# Designing a minibinder against a DUF427 domain-containing protein

This site on a DUF427 domain-containing protein posed a mixed chemical problem. Aromatic rings lay among acidic and basic side chains, spread over loops and strands, so a partner had to cover nonpolar surface without stranding polar groups away from water.

Target sequence: MFKPKPIPPQPDQESVWDYPRPPRLESSTQHIQVIFNQITIADSHRTYRVLETSHPPVYYIPPEDIQMEYLHQTPRQSFCEWKGTANYYTIQAGDRQEVNAAWFYSDPTHEFAALKNYVAFYPSRMDACYIDEEKVQPQPGDFYGGWITKNIVGPFKGSVDSWGW

Starting minibinder, 86 residues: MSKLYKLVMEFMNEKQREIFEEMMEQLESGELPADEDVKYVLQDMFEFVYHNIDGNEEAQKEFFEEAQEVLQKLFGEDAKVVLDEP

Folding the sequences together gives this model.
């Protein structure tokens, strides 16, 4: 009771409990797509992913691979001890708007300098996100923005239903 | 009533509150051992509330300070609340 138990990964899987803290930044050539209101707003093979204990990976996409006309910066900010101050975008396309549904670091810390201005999306706020054509399950809790695919095993932080009932 | 408790009552649903209160009661009585796994779960509960008060920096700071005190009381002076962010 009151105890998460890591799922042992198979050889083709990653356990989020094997990820480090402080987080590690890792380049990725996986095919990343973000669909919003039936529009492919991001399509990239050159992202970074952030790996942190208990969290599914978060993908950071270069602005050059994003249809930035749909992203509008807001005054919202948050502070990450490791990466610095996050800034947020509202996404607006057609009749759909998602307030503060993506974020970026305009002045990240030294260890995370490579993700400067790269954009991360909350998968729960999109029509769909894909990694190598696999549809992403959003990390529960809608705060952390982790991307869950079947090669990633938990349990995952953020689910209030998983507090060891 | 403490600030932390008021915010728990505001943002947790009935089942979440029952789990939180049971956990706190058992930790305070010593019935539940204060180990690393229990600390992780309690931090996850604190993070849930902390993130739900997003947009109110003063309330977040007060909650964080009180959560830090609670964690140190239950798990020792070297315990720190670790708040994960995007």
């Amino acid at each position: 009771m009151f105890k998460p138990k890591p799922i042992p990964p198979q050889p083709d899987q990653e356990s989020v409990w094997d990820y480090p803290r402080p987080p590690r930044l890792e380049s990725s050539t996986q095919h990343i797509q973000v669909i919003f209101n039936q529009i492919t707003i991001a399509d990239s093979h050159r992202t970074y992913r952030v790996l942190e204990t208990s969290h599914p990976p978060v993908y950071y996409i270069p602005p050059e691979d994003i249809q930035m006309e749909y992203l509008h910066q807001t005054p919202r900010q948050s502070f990450c001890e490791w990466k610095g101050t996050a800034n947020y975008y509202t996404i607006q396309a057609g009749d759909r708007q998602e307030v503060n549904a993506a974020w970026f670091y305009s002045d990240p810390t030294h260890e995370f300098a490579a993700l400067k201005n790269y954009v991360a999306f909350y998968p729960s706020r999109m029509d769909a996100c894909y990694i190598d054509e696999e549809k992403v399950q959003p990390q529960p809790g809608d705060f952390y923005g982790g991307w869950i695919t079947k090669n990633i095993v938990g349990p995952f932080k953020g689910s209030v239903d998983s507090w060891g009932w | 009533m403490s600030k932390l408790y008021k915010l728990v009552m505001e943002f947790m649903n009935e089942k979440q509150r029952e789990i939180f209160e049971e956990m706190m009661e058992q930790l305070e009585s010593g019935e539940l051992p204060a180990d690393e796994d229990v600390k992780y779960v309690l931090q996850d509960m604190f993070e849930f509330v902390y993130h739900n008060i997003d947009g109110n920096e003063e309330a977040q700071k007060e909650f964080f300070e009180e959560a830090q005190e609670v964690l140190q009381k239950l798990f020792g002076e070297d315990a720190k609340v670790v708040l994960d962010e995007p």

All structures and outcomes here were computed, and none was checked by experiment. Each trial altered the best design so far, called the template. Substituted positions always belong to the binder.

## 1. D to A at position 54

Changing D to A at position 54 ranked worse than the starting template. This loop aspartate had formed a salt bridge with target R76, which alanine could not supply. The lost charge may have mattered, although the variant could not be placed reliably on the target.

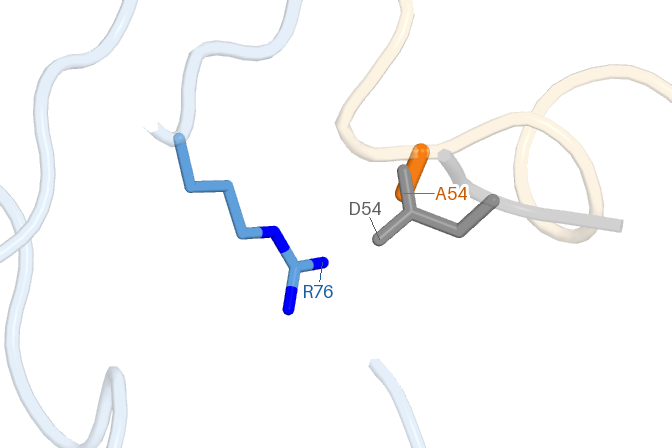
D to A at position 54 beside target R76, with the old side chain gray, the new one orange and target residues blue. These views use one predicted model apiece and draw its polar contacts as dashes; the text follows the consensus of the predictions, so the two can differ.

## 2. H to I at position 51

The substitution of H to I at position 51 came out behind in the prediction. In helix 3, histidine had rested against target F143 and Y144. A branched side chain perhaps suited those rings less well than a flat one, but the variant's binding mode was uncertain.

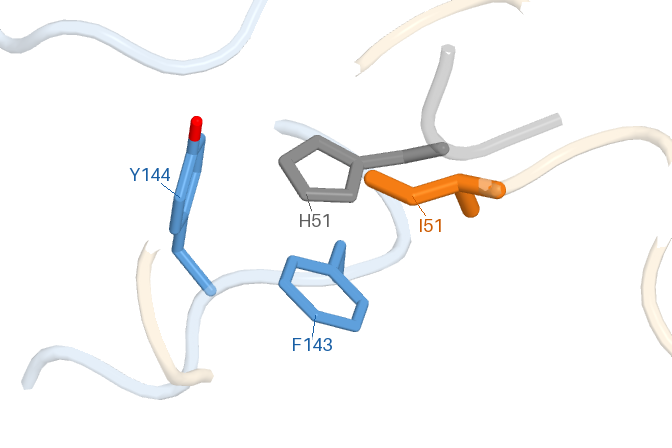
H to I at position 51, with target F143 and Y144.

## 3. E to A at position 22

With E to A at position 22, the design scored below the template. This helix 2 glutamate had no persistent target contact, and the variant had no dependable docking arrangement, so contacts did not explain the result. The starting design remained the template.

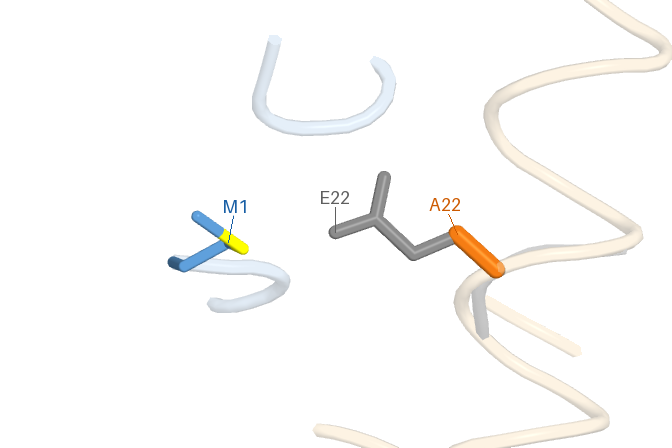
E to A at position 22, overlaid on the earlier design's pose, with target M1.

## 4. Positions 57, 61 and 85

Together, E to A at position 57, K to R at position 61 and E to S at position 85 ranked far better, and the variant became the template. Neither E57 nor K61, both in binder helix 4, had engaged the target steadily. Now A57 lay against target Q77, S78 and F79 and formed a backbone-to-backbone hydrogen bond with Q77, while R61 leaned on F79. In the binder's tail, E85 had touched target F79 and C80; serine kept the C80 contact and hydrogen-bonded to the F79 backbone.

The binder also shifted. Its M12 and Q16 left the target, its E47 gained contacts with target W163 and G164, and its Y50 hydrogen-bonded to the target F79 backbone. Smaller, uncharged residues at 57 and 85 plausibly allowed a closer approach to the target strand, but no single substitution could be credited.

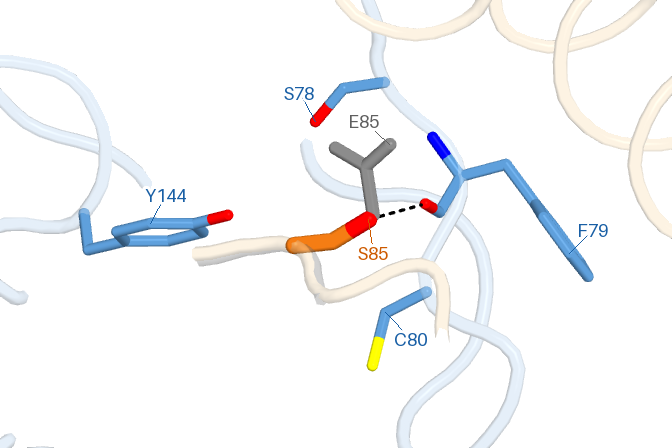
E to S at position 85, with target S78, F79, C80 and Y144.

## 5. Q to L at position 43

Changing Q to L at position 43 was predicted to destabilize the complex. The helix 3 glutamine had only grazed target G164, and leucine found no lasting partner. The tail gained hydrogen bonds to target E81 and Y60, but binder A57 lost its backbone bond to target Q77, possibly the more valuable interaction.

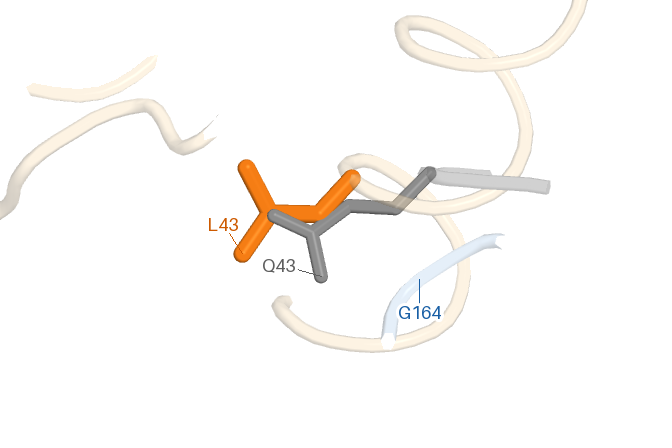
Q to L at position 43, with target G164.

## 6. D to M at position 44

The variant with D to M at position 44 was predicted to bind more tightly and became the template. From helix 3, aspartate had merely brushed target V160 and W163, whereas methionine packed against W163. A flexible, nonpolar chain probably suited the indole ring better than a carboxylate, which is costly to remove from water.

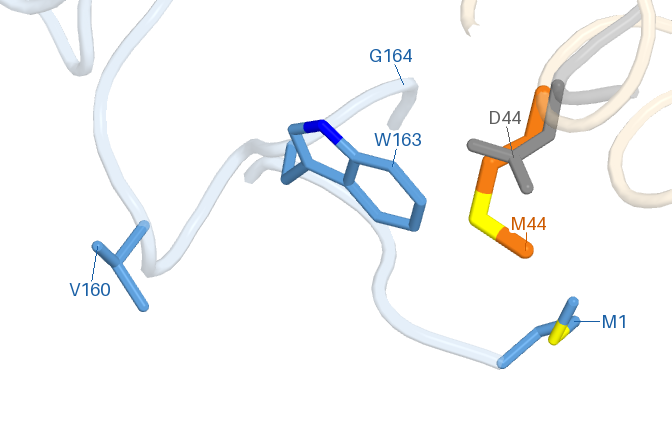
D to M at position 44, with target V160, W163 and G164.

## 7. Positions 44, 83 and 85

Combining M to W at position 44, L to R at position 83 and S to V at position 85 scored far below the template. Tryptophan still met target W163, and arginine turned a glancing contact with target E81 into a salt bridge. Valine kept touching target C80 but lacked the hydroxyl that had bonded to the F79 backbone. Backbone bonds from binder N56 and A57 to target Q77, and from binder P86 to target K83, also vanished. These losses may have outweighed the new charge pair, though the responsible substitution was not isolated.

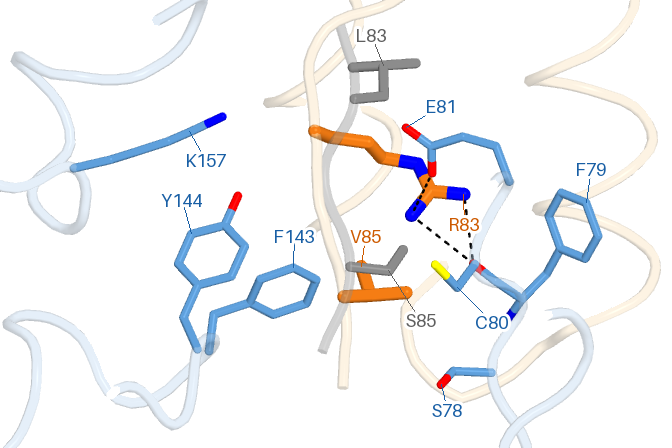
S to V at position 85 and L to R at position 83, with target F79, C80 and E81.

## 8. M to L at position 12

The substitution of M to L at position 12 came out ahead in the prediction and was carried forward. Neither residue at this loop position contacted the target consistently. Elsewhere, binder V82 settled against target R21, and binder D84 approached the like-charged target E81. An indirect effect through the binder's own packing was possible, but the contacts gave no clear explanation.

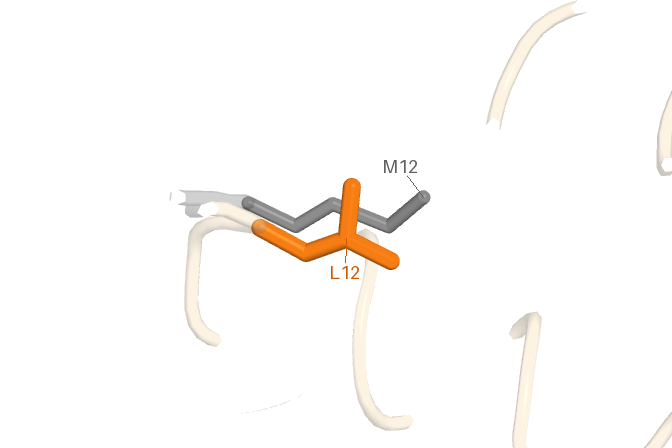
M to L at position 12, with no target residue near enough to draw.

## 9. D to S at position 84

With D to S at position 84, the design was predicted to bind far more weakly. The tail aspartate had formed salt bridges with target R21 and K157, despite lying near the acidic E52 and E81. Serine hydrogen-bonded to target E52 and H55 and still touched Y144, but lost both bridges. Neutral hydrogen bonds apparently could not replace a negative charge shared between two basic residues.

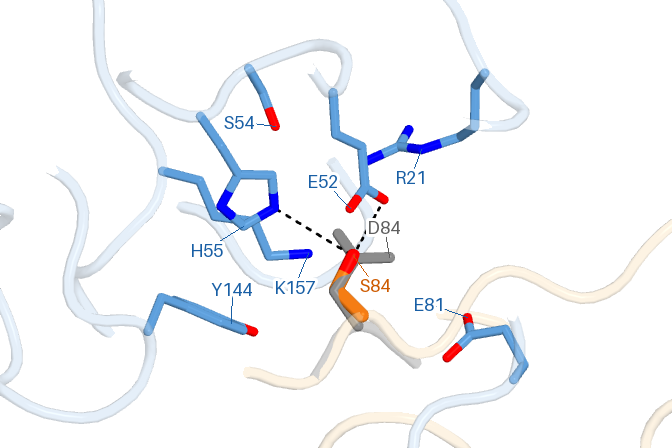
D to S at position 84, with target R21, E52, H55, Y144 and K157.

## 10. D to A at position 54

Repeated on the current template, D to A at position 54 again ranked worse. Alanine preserved the aspartate's contact with target F143 but gave up the salt bridge to R76, and binder A57 lost touch with target F79. New packing elsewhere did not compensate, supporting the inference that the charge pair was useful.

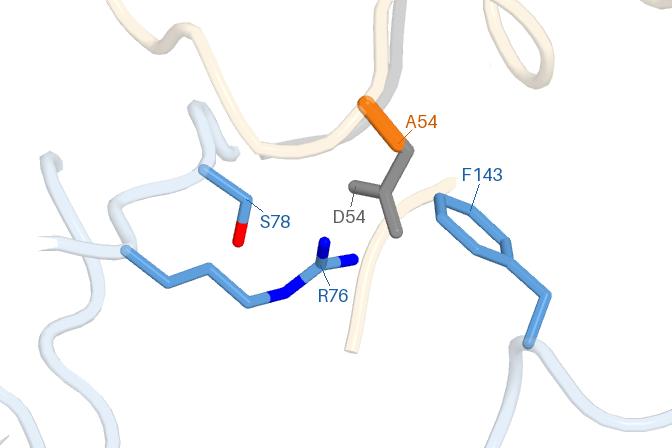
D to A at position 54, with target R76, S78 and F143.

## 11. Positions 48, 82 and 84

The set of F to H at position 48, V to D at position 82 and D to S at position 84 came out far behind in the prediction. In helix 3, histidine retained phenylalanine's contact with target W163. Binder D82 paired with target R21 but sat near the acidic E52, while S84 lost the bridges to target R21 and K157. Moving the charge along the tail thus offered no rescue, and the substitution at 84 had already caused a large drop alone.

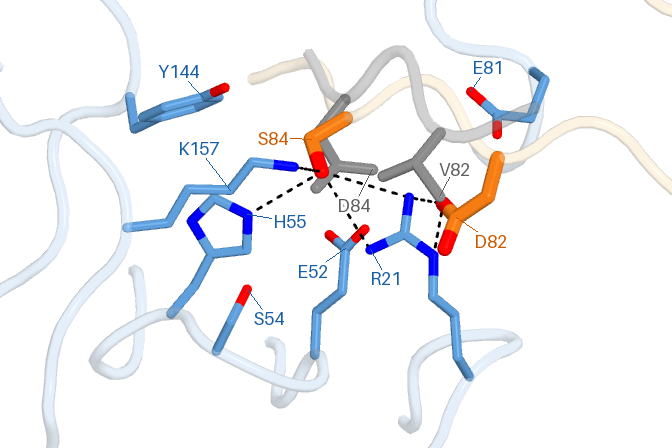
D to S at position 84 and V to D at position 82, with target R21, E52, H55 and K157.

## 12. V to D at position 82

On its own, V to D at position 82 ranked far worse. Like valine, aspartate lay against target R21, and it added a salt bridge there, but it also brought negative charge near target E52. Binder E47 lost its contacts with target W163 and G164, and binder Y40 left G164. Repulsion and a disturbed helix 3 may have cost more than the bridge returned.

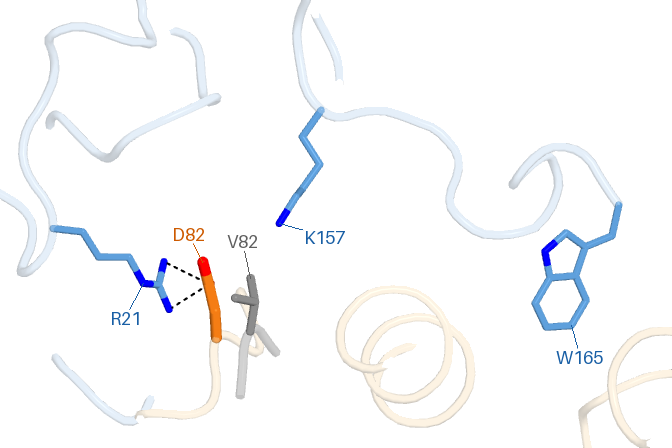
V to D at position 82, with target R21, K157 and W165.

## 13. Positions 40, 48 and 84

A variant carrying Y to W at position 40, F to H at position 48 and D to S at position 84 scored below the template. In helix 3, Y40 had touched target F2 and G164; the larger tryptophan spread over F2, K3, P4 and W165. Binder H48 stayed on target W163, and S84 again lacked the salt bridges. The drop was milder than with S84 alone, perhaps because of the broader packing, but W40 was never tested separately.

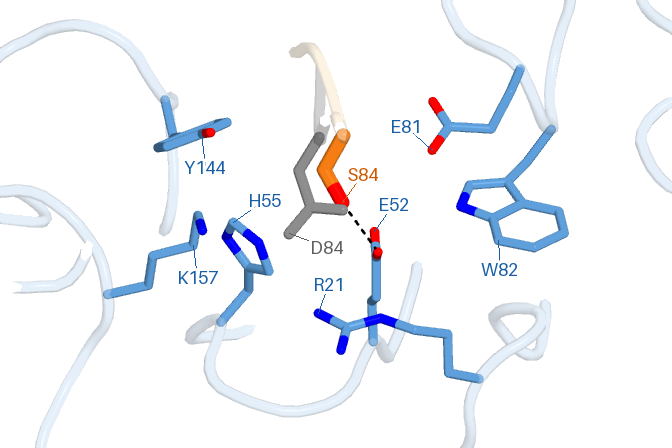
D to S at position 84, with target R21, E52, E81, Y144 and K157.

## 14. A to V at position 57

Changing A to V at position 57 was predicted to destabilize the complex greatly. Valine still touched target Q77, S78 and F79, but the backbone bond to Q77 disappeared, as did binder E47's contacts with target W163 and G164. The branched side chain probably held the two backbones apart.

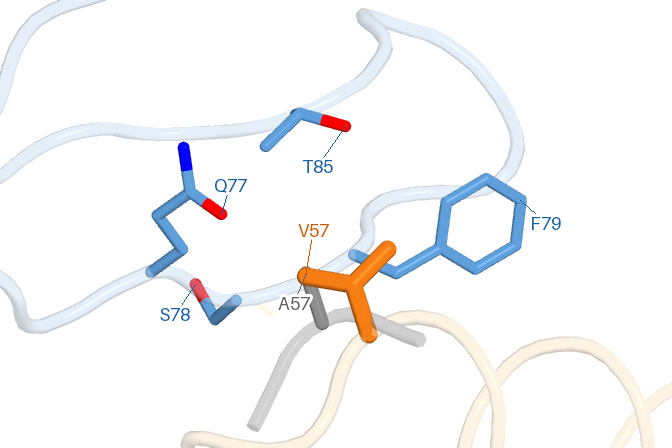
A to V at position 57, with target Q77, S78, F79 and T85.

## 15. Positions 47, 55 and 86

Introducing E to W at position 47, G to L at position 55 and P to D at position 86 ranked far worse. In helix 3, tryptophan packed against target F143, K157 and W163 but forfeited glutamate's salt bridge to K157 and hydrogen bonds to Y144 and G164. In the following loop, leucine lost glycine's backbone bond to target Q77 and only skimmed R76. The terminal aspartate kept proline's contacts and added hydrogen bonds to target Y60, Y88 and Y122. The polar losses plausibly dominated, though the three effects could not be separated.

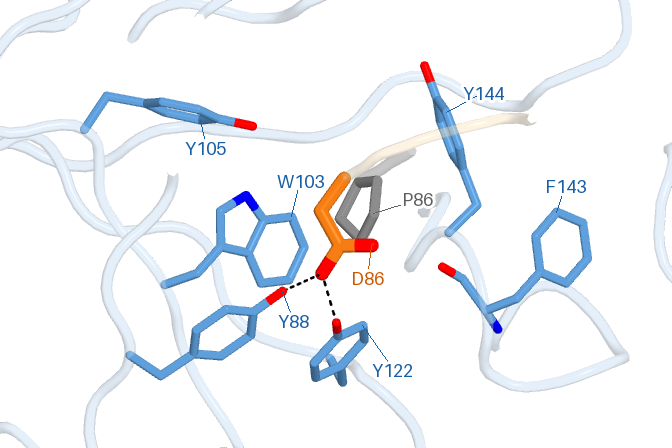
P to D at position 86, with target Y88, W103, Y105 and Y122.

## What the predictions favored

The best design was the template from trial 8, which ranked far better than the start and carried L12, M44, A57, R61 and S85.

Final sequence: MSKLYKLVMEFLNEKQREIFEEMMEQLESGELPADEDVKYVLQMMFEFVYHNIDGNAEAQREFFEEAQEVLQKLFGEDAKVVLDSP

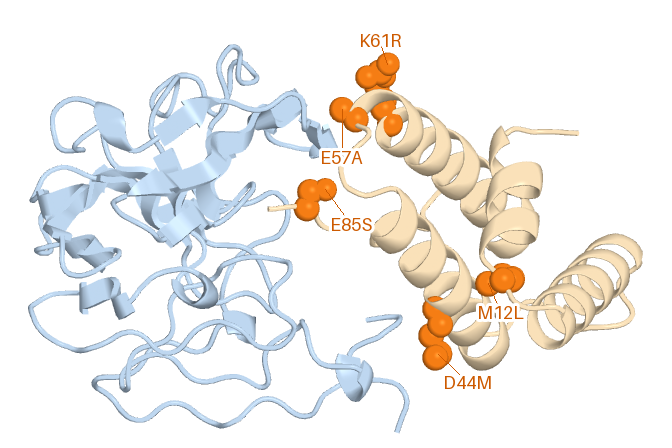
The final complex, with the target pale blue, the binder pale orange and side chains that differ from the start as orange spheres.

The predictions favored a close approach to the target strand from Q77 to F79. Binder G55, N56 and A57 bonded backbone to backbone with Q77, R61 covered F79, and Y50, Q60 and S85 hydrogen-bonded to the F79 backbone. Position 57 did best with a small side chain, and position 85 probably with a small hydroxyl-bearing one. Target W163 was covered by the binder's nonpolar M44 and F48, while histidine was preferred to isoleucine at position 51, beside target F143 and Y144.

Negative charge was favored at specific places: binder D84 between target R21 and K157, binder D54 beside target R76 and, less certainly, binder E47 beside target K157. The predictions argued against neutralizing these acids, putting an acid at position 82, or adding bulk at position 57. Extra contacts generally failed to pay when the established salt bridges or backbone hydrogen bonds were lost.